A site built mostly from β-strands poses an awkward chemical problem: charged, polar and greasy groups lie side by side, and a binder must compensate for the water it strips from any polar ones. The target here was a MATH domain-containing protein from Oryza (rice), possibly just one domain of it.

Target sequence: MSSIAWNLTEAISAVHDFKVNGYSATKAGRDGDFRSNRLTVGGYEWEIHYNPVLGNYRIAFKVVFLGPVRSGSVRASFRCRLMQYSTSHWCDINGNKHEIYSTAYWRDASGSKHECKEETVSHNFMFSEESSRWVGLMKHSDLESNSSILADDSFRVRCVIAVLKDQQ

Starting 75-residue minibinder: GSRYDVEVSDESPSEARVTVRDLDTPDGEVVKEFFVPADVLDGEVEEPVPLDDDTVEVRIRRPDGRPPLHAVLHL

Structure prediction before any mutation:
């Protein structure tokens, strides 16, 4: 005998990991947002945008809906967090090691350890090129003082787009 | 008992979230979260085995006689 669990709601989601190379150059340029490739989630197209200088003091990300526009709105959430690759790995049956991503941690000037929190935004998208609000992840001063997150002028971020399925 | 507890939950259709908690803290505080392909964790996740002060090994016993898999997690 088995039990059946019924989902009250369902979403289609996908994980997108990015490495931002040349952080200093992105910050210095002040040329506006940087854009990901086009992403397909839940039957819709999206872009993730990176703002190196939100408010002139922090890095930020948002999601942009590219369509197709249909009847009604598209309800979605966007989550992002700073990541680091570590020496953590899993081993396949052939003995090959595969990297495991983990949440990032940083240390403030006093030496105290902090977890990089996942930031979330939700939005009802109705129009092509409509964007969510910016989600600020970290101040420049904190990021730049933390070599475990910003190494070789690069950092990593995990973004998740989750699209709520229509109830039928 | 082990000092650490490992909990597996969904992150996405292709990835699982592995949460490591320190049972030596009053509320089982989360030490670190890892993101592992979901099919790697499709099995019985065994009690973590310490390898050193900040590293644990987690074995996954898989069904139907398939070879076990393992992960080395740096906390």
């Amino acid at each position: 005998m088995s039990s059946i669990a019924w989902n009250l709601t369902e979403a289609i989601s996908a994980v997108h990991d990015f490495k931002v190379n040349g952080y200093s150059a992105t910050k210095a340029g002040r040329d506006g947002d940087f854009r990901s490739n086009r992403l397909t989630v839940g039957g819709y197209e999206w872009e993730i945008h990176y703002n190196p200088v939100l408010g002139n003091y922090r890095i930020a990300f948002k999601v942009v809906f590219l369509g197709p526009v249909r009847s009604g709105s598209v309800r979605a959430s966007f989550r992002c967090r700073l990541m680091q690759y570590s020496t953590s790995h899993w081993c396949d049956i052939n003995g090959n090691k595969h990297e495991i991503y983990s949440t990032a941690y940083w240390r403030d000037a006093s030496g105290s350890k902090h977890e990089c929190k996942e930031e979330t935004v939700s939005h009802n998208f109705m129009f092509s090129e409509e964007s969510s609000r910016w989600v600020g992840l970290m101040k420049h001063s904190d990021l730049e003082s933390n070599s475990s997150i910003l190494a070789d002028d690069s950092f990593r971020v995990r973004c998740v787009i989750a699209v709520l399925k229509d109830q039928q | 008992g082990s000092r650490y507890d490992v909990e597996v939950s969904d992150e996405s259709p292709s990835e699982a979230r592995v949460t490591v908690r320190d049972l030596d803290t009053p509320d089982g505080e989360v030490v670190k979260e890892f993101f592992v392909p979901a099919d790697v964790l499709d099995g019985e996740v065994e009690e973590p085995v310490p390898l050193d002060d900040d590293t644990v090994e987690v074995r996954i016993r898989r069904p139907d006689g398939r070879p076990p898999l393992h992960a080395v997690l740096h906390l």

Every structure and binding effect described here was predicted by computation, not measured. Each mutant was made from the best design so far, the incumbent, and compared with it. The starting design could not be placed reliably on the target.

In this binder, the loop substitution P67V reduced predicted binding. Neither version docked convincingly, so contacts could not explain the drop, and proline stayed.

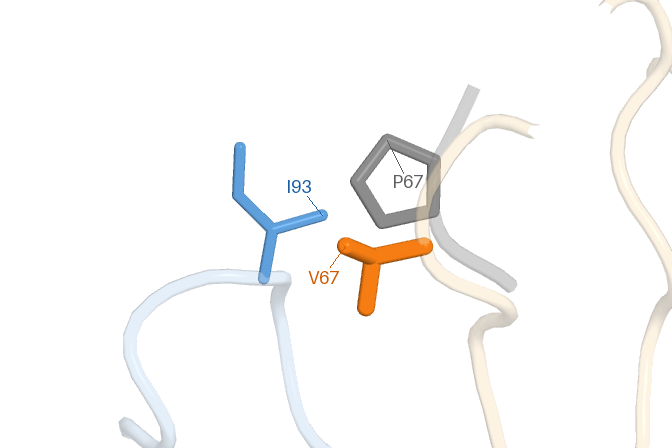
P67V near target Ile93, with the old side chain gray, the new one orange and the target blue. Throughout, dashed lines are the polar contacts of just the one model drawn; some don't hold up in repeat predictions, and the text doesn't count them.

Following S12V, in strand 1, the target was predicted to be bound better than by the incumbent. A credible complex emerged, with the new valine against target Val15. Replacing a hydroxyl with a branched hydrocarbon probably suited that nonpolar spot. S12V was carried forward.

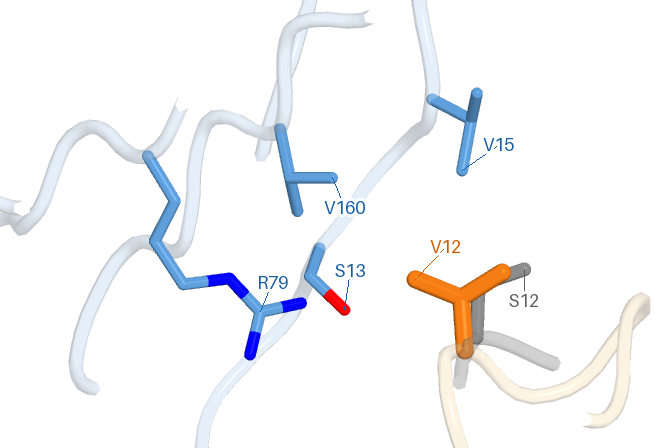
S12V with target Ser13, Val15, Arg79 and Val160.

Next door, E11D amounted to no real change in modelled binding. Both acids formed salt bridges with target Arg79 and Arg81. The shorter aspartate added a backbone hydrogen bond to Arg79 and no longer sat close to the negative target Glu118, but without net benefit, so glutamate stayed.

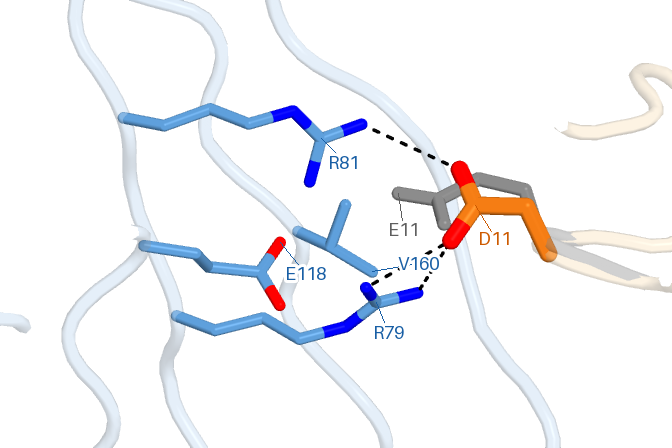
E11D with target Arg79, Arg81, Glu118 and Val160.

In strand 3, F35V sharply reduced predicted binding. The phenylalanine had lain against target Arg81, Met83, Ser102, Thr103 and Arg158, its backbone hydrogen-bonded to that of Tyr101. With valine, presumably too short to span that surface, no dependable pose remained. The mutant was dropped.

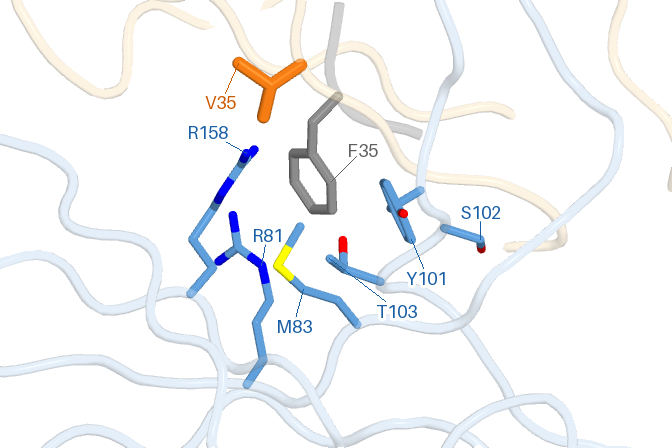
F35V with target Arg81, Met83, Tyr101, Ser102, Thr103 and Arg158.

Following K32M, also in strand 3, the target was expected to be bound far better. Lysine had contacted target Ser102 and Tyr105, whereas methionine kept only Ser102. Elsewhere, binder Glu29 gained a salt bridge to target Arg107, binder Val30 a backbone hydrogen bond to target Lys113, and binder Glu33 a hydrogen bond to target Thr103, although binder Phe34 and Phe35 lost some contacts. Removing the positive charge may have let the strand settle differently on this arginine-rich face. This became the incumbent.

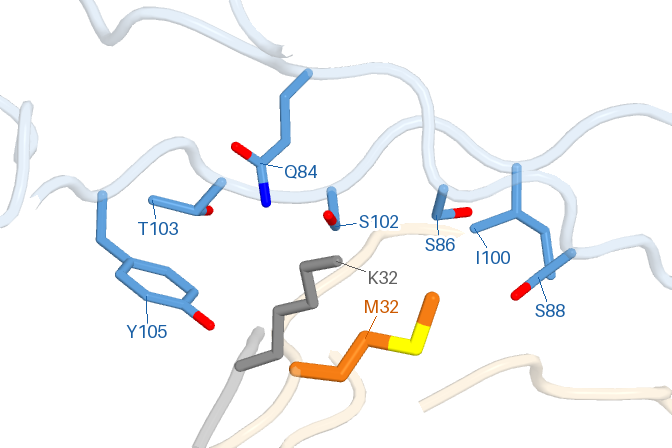
K32M with target residues including Ile100, Ser102, Thr103 and Tyr105.

H74T, in strand 6, came out level with the incumbent in predicted binding. Threonine preserved histidine's packing and hydrogen bonding with the target loop at Thr87 and Ser88. Its extra hydrogen bond to Thr87 was perhaps offset by binder Glu15 coming near the like-charged target Asp17. Histidine was retained.

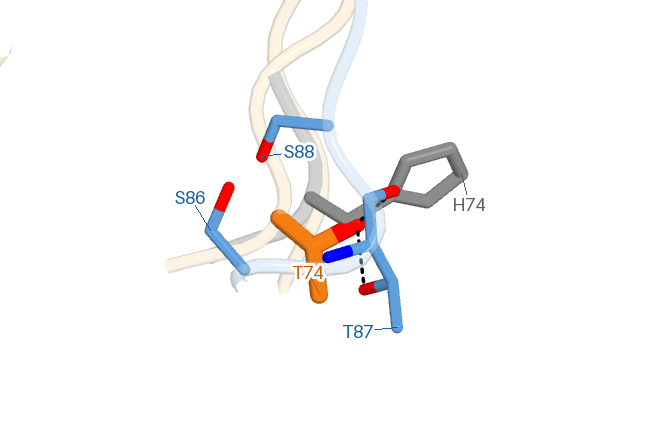
H74T with target Ser86, Thr87 and Ser88.

In the same strand, A71S greatly weakened computed binding. Alanine had rested on target Trp90, and the serine mutant could not be docked with confidence. A likely reason was the cost of burying a hydroxyl against the indole ring.

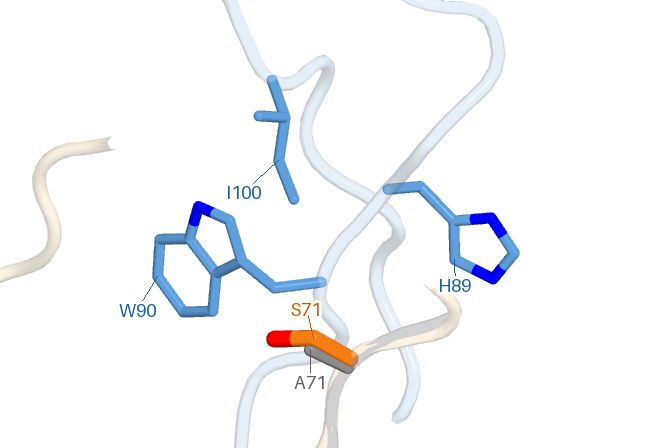
A71S with target His89, Trp90 and Ile100.

With A71V instead, the target was predicted to be bound worse than by the incumbent. Valine still touched target Trp90, so nonpolar contact alone seemed insufficient. Together with the serine result, this suggested a tight spot suited to a methyl group. Alanine stayed.

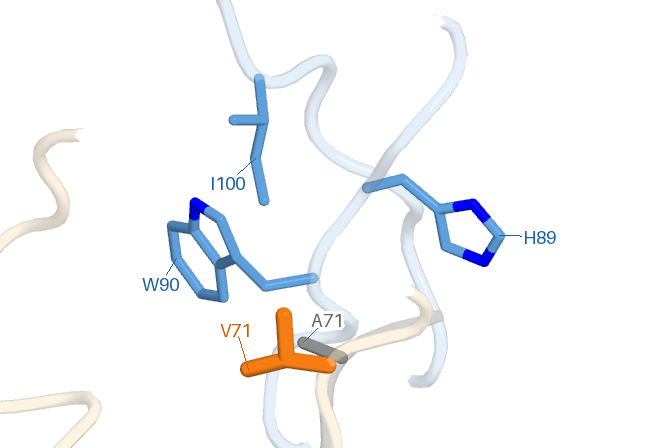
A71V with target His89, Trp90 and Ile100.

The loop substitution V30E registered as about equal in modelled binding. The backbone hydrogen bond to target Lys113 disappeared, the new carboxylate approached target Glu115, and binder Glu29 lost its bridge to target Arg107, while binder Val12 gained contact with target Ala14. These mostly unfavorable shifts did not explain the tie. Valine was kept.

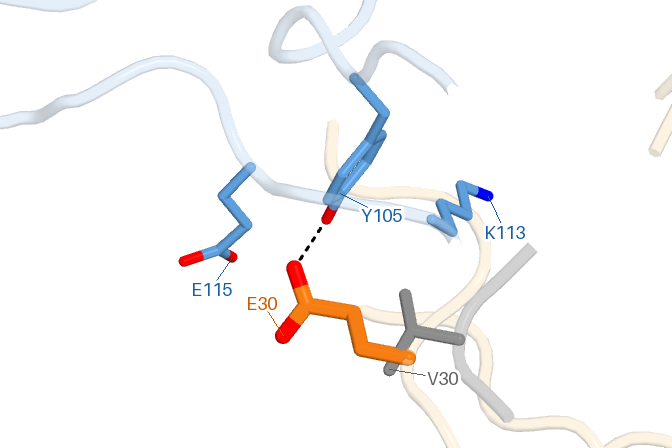
V30E with target Tyr105, Lys113 and Glu115.

In this binder, P67I boosted predicted binding. The loop proline had made no consistent contact, and isoleucine only grazed target Asp92 and Ile93. Distant contacts shifted both ways: binder Glu33 gained a backbone hydrogen bond to target Ser102, for instance, while binder Met32 and Phe34 stopped packing there. The benefit was probably indirect, and since the similar valine had hurt the starting design, it did not imply a general preference for hydrophobic residues. P67I was carried forward.

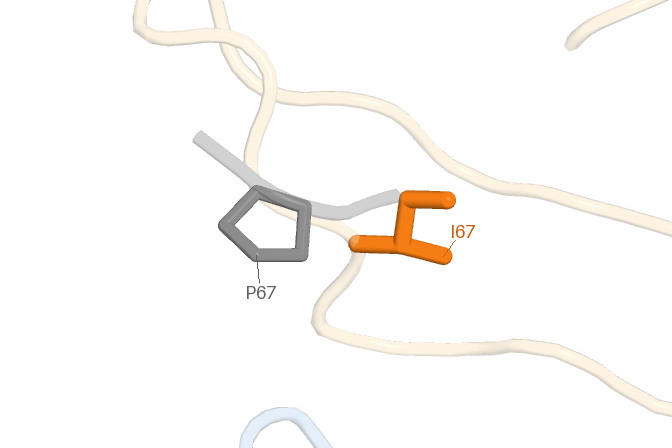
P67I, with the old binder laid onto the new pose and no target residue near enough to draw.

Following E33Y, in strand 3, the target was expected to be bound far worse. Glutamate had formed a salt bridge with target Arg81 and used its backbone to hydrogen-bond with Ser102 and Thr103. Tyrosine touched target Thr103 and Ala104 and kept a hydrogen bond to Thr103, but lost the bridge and the backbone bonds. Aromatic bulk apparently could not replace them, so glutamate stayed.

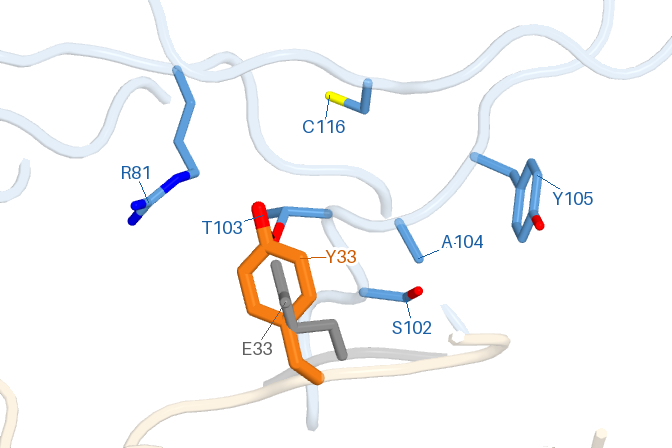
E33Y with target residues including Arg81, Ser102, Thr103 and Ala104.

M32L represented no appreciable change in predicted binding. Methionine by then only brushed the target, and leucine packed against target Ser102 while binder Val30 lost contact with target Tyr105. The tie fitted the idea that removing lysine had mattered more than adding methionine, which remained.

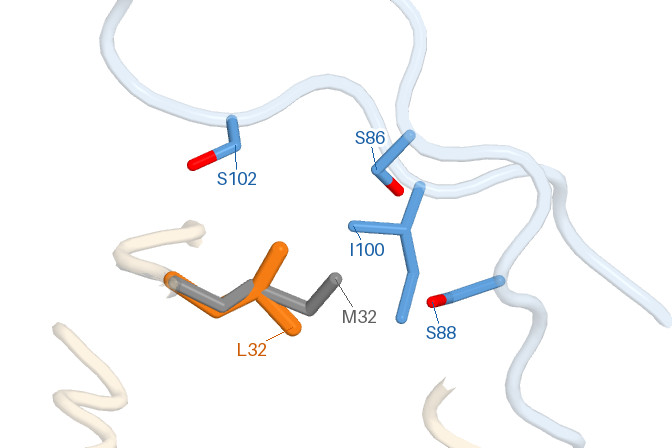
M32L with target Ser86, Ser88, Ile100 and Ser102.

In a binder now carrying S12V+K32M+P67I, a repeat of E11D improved computed binding. Glutamate had bridged target Arg79 and Arg81. Aspartate bridged Arg79 and Arg158, again adding the backbone hydrogen bond to Arg79. The Arg158 pairing had been absent in the earlier attempt, so the intervening substitutions may have brought it within reach. This became the incumbent.

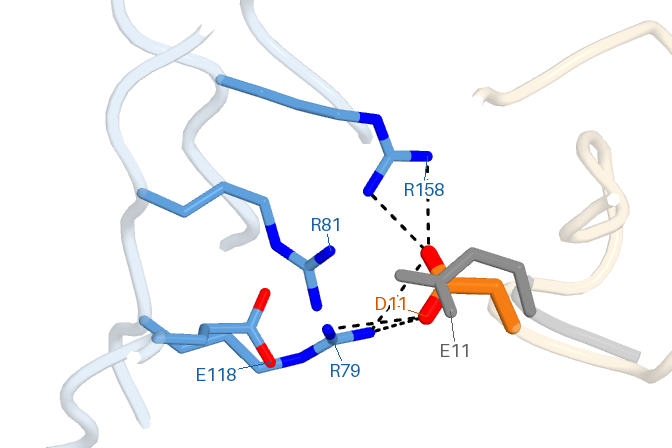
E11D with target Arg79, Arg81, Glu118 and Arg158.

After the loop substitution P68Y, the target was predicted to be bound far worse. Proline's packing against target Ile93 gave way to a hydrogen bond between their backbones. Binder Glu33 also lost its packing with target Thr103, as did binder Phe35 with target Arg81. Proline's rigidity may have helped position the wider interface, and it was retained.

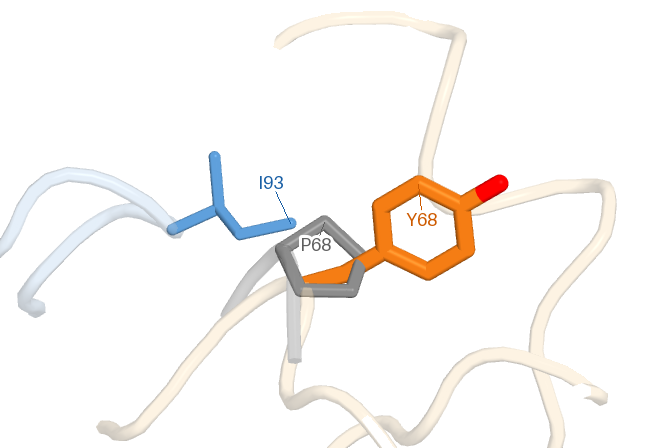
P68Y with target Ile93.

F35M was a large regression from the incumbent in modelled binding. The ring had covered target Arg81, Met83 and Arg158, but methionine reached only Arg158, and binder Asp11 lost its bridge to that arginine. Like valine, a flexible aliphatic chain seemed a poor stand-in for a broad, flat ring. The mutant was discarded.

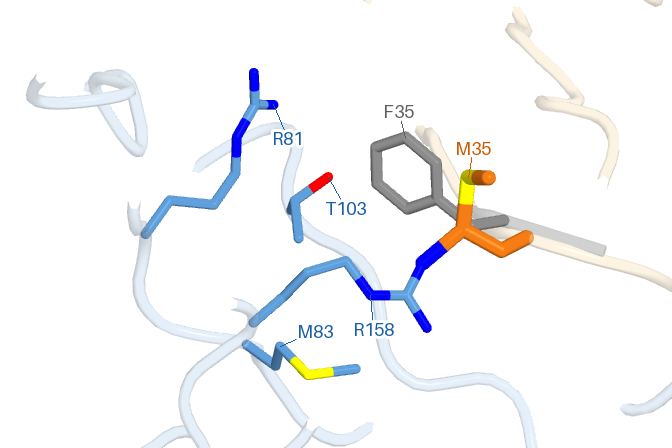
F35M with target Arg81, Met83, Thr103 and Arg158.

The best design overall was E11D+S12V+K32M+P67I, with a confidently modelled interface and far better predicted binding than the start.

Final sequence: GSRYDVEVSDDVPSEARVTVRDLDTPDGEVVMEFFVPADVLDGEVEEPVPLDDDTVEVRIRRPDGRIPLHAVLHL

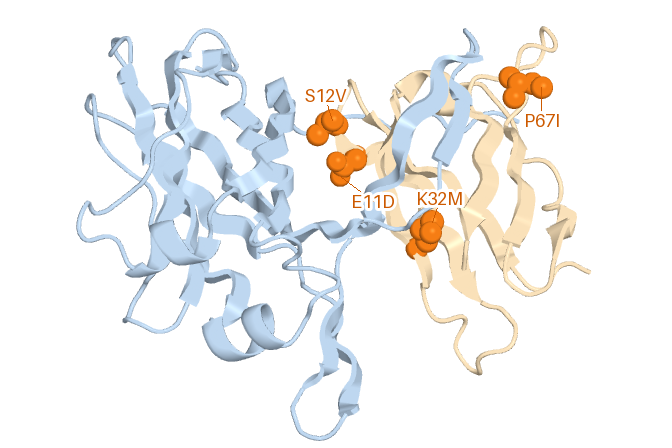
The whole final complex, with the target pale blue, the binder pale orange and side chains that differ from the start as orange spheres.

For this target, the predictions favored an aromatic ring at binder position 35, lying across target Arg81, Met83 and Arg158. They favored acids around it: binder Glu33, pairing with target Arg81 and the Thr103 backbone, and, in the final background, binder Asp11, reaching target Arg79 and Arg158. Nonpolar contacts were best supplied by binder Val12 on target Val15, binder Ala71 on target Trp90, and binder Pro68 on target Ile93. Methionine or leucine suited binder position 32 and isoleucine suited 67, probably indirectly. The predictions argued against losing the ring at 35, trading the acid at 33 or the proline at 68 for tyrosine, and putting a polar or larger side chain at 71.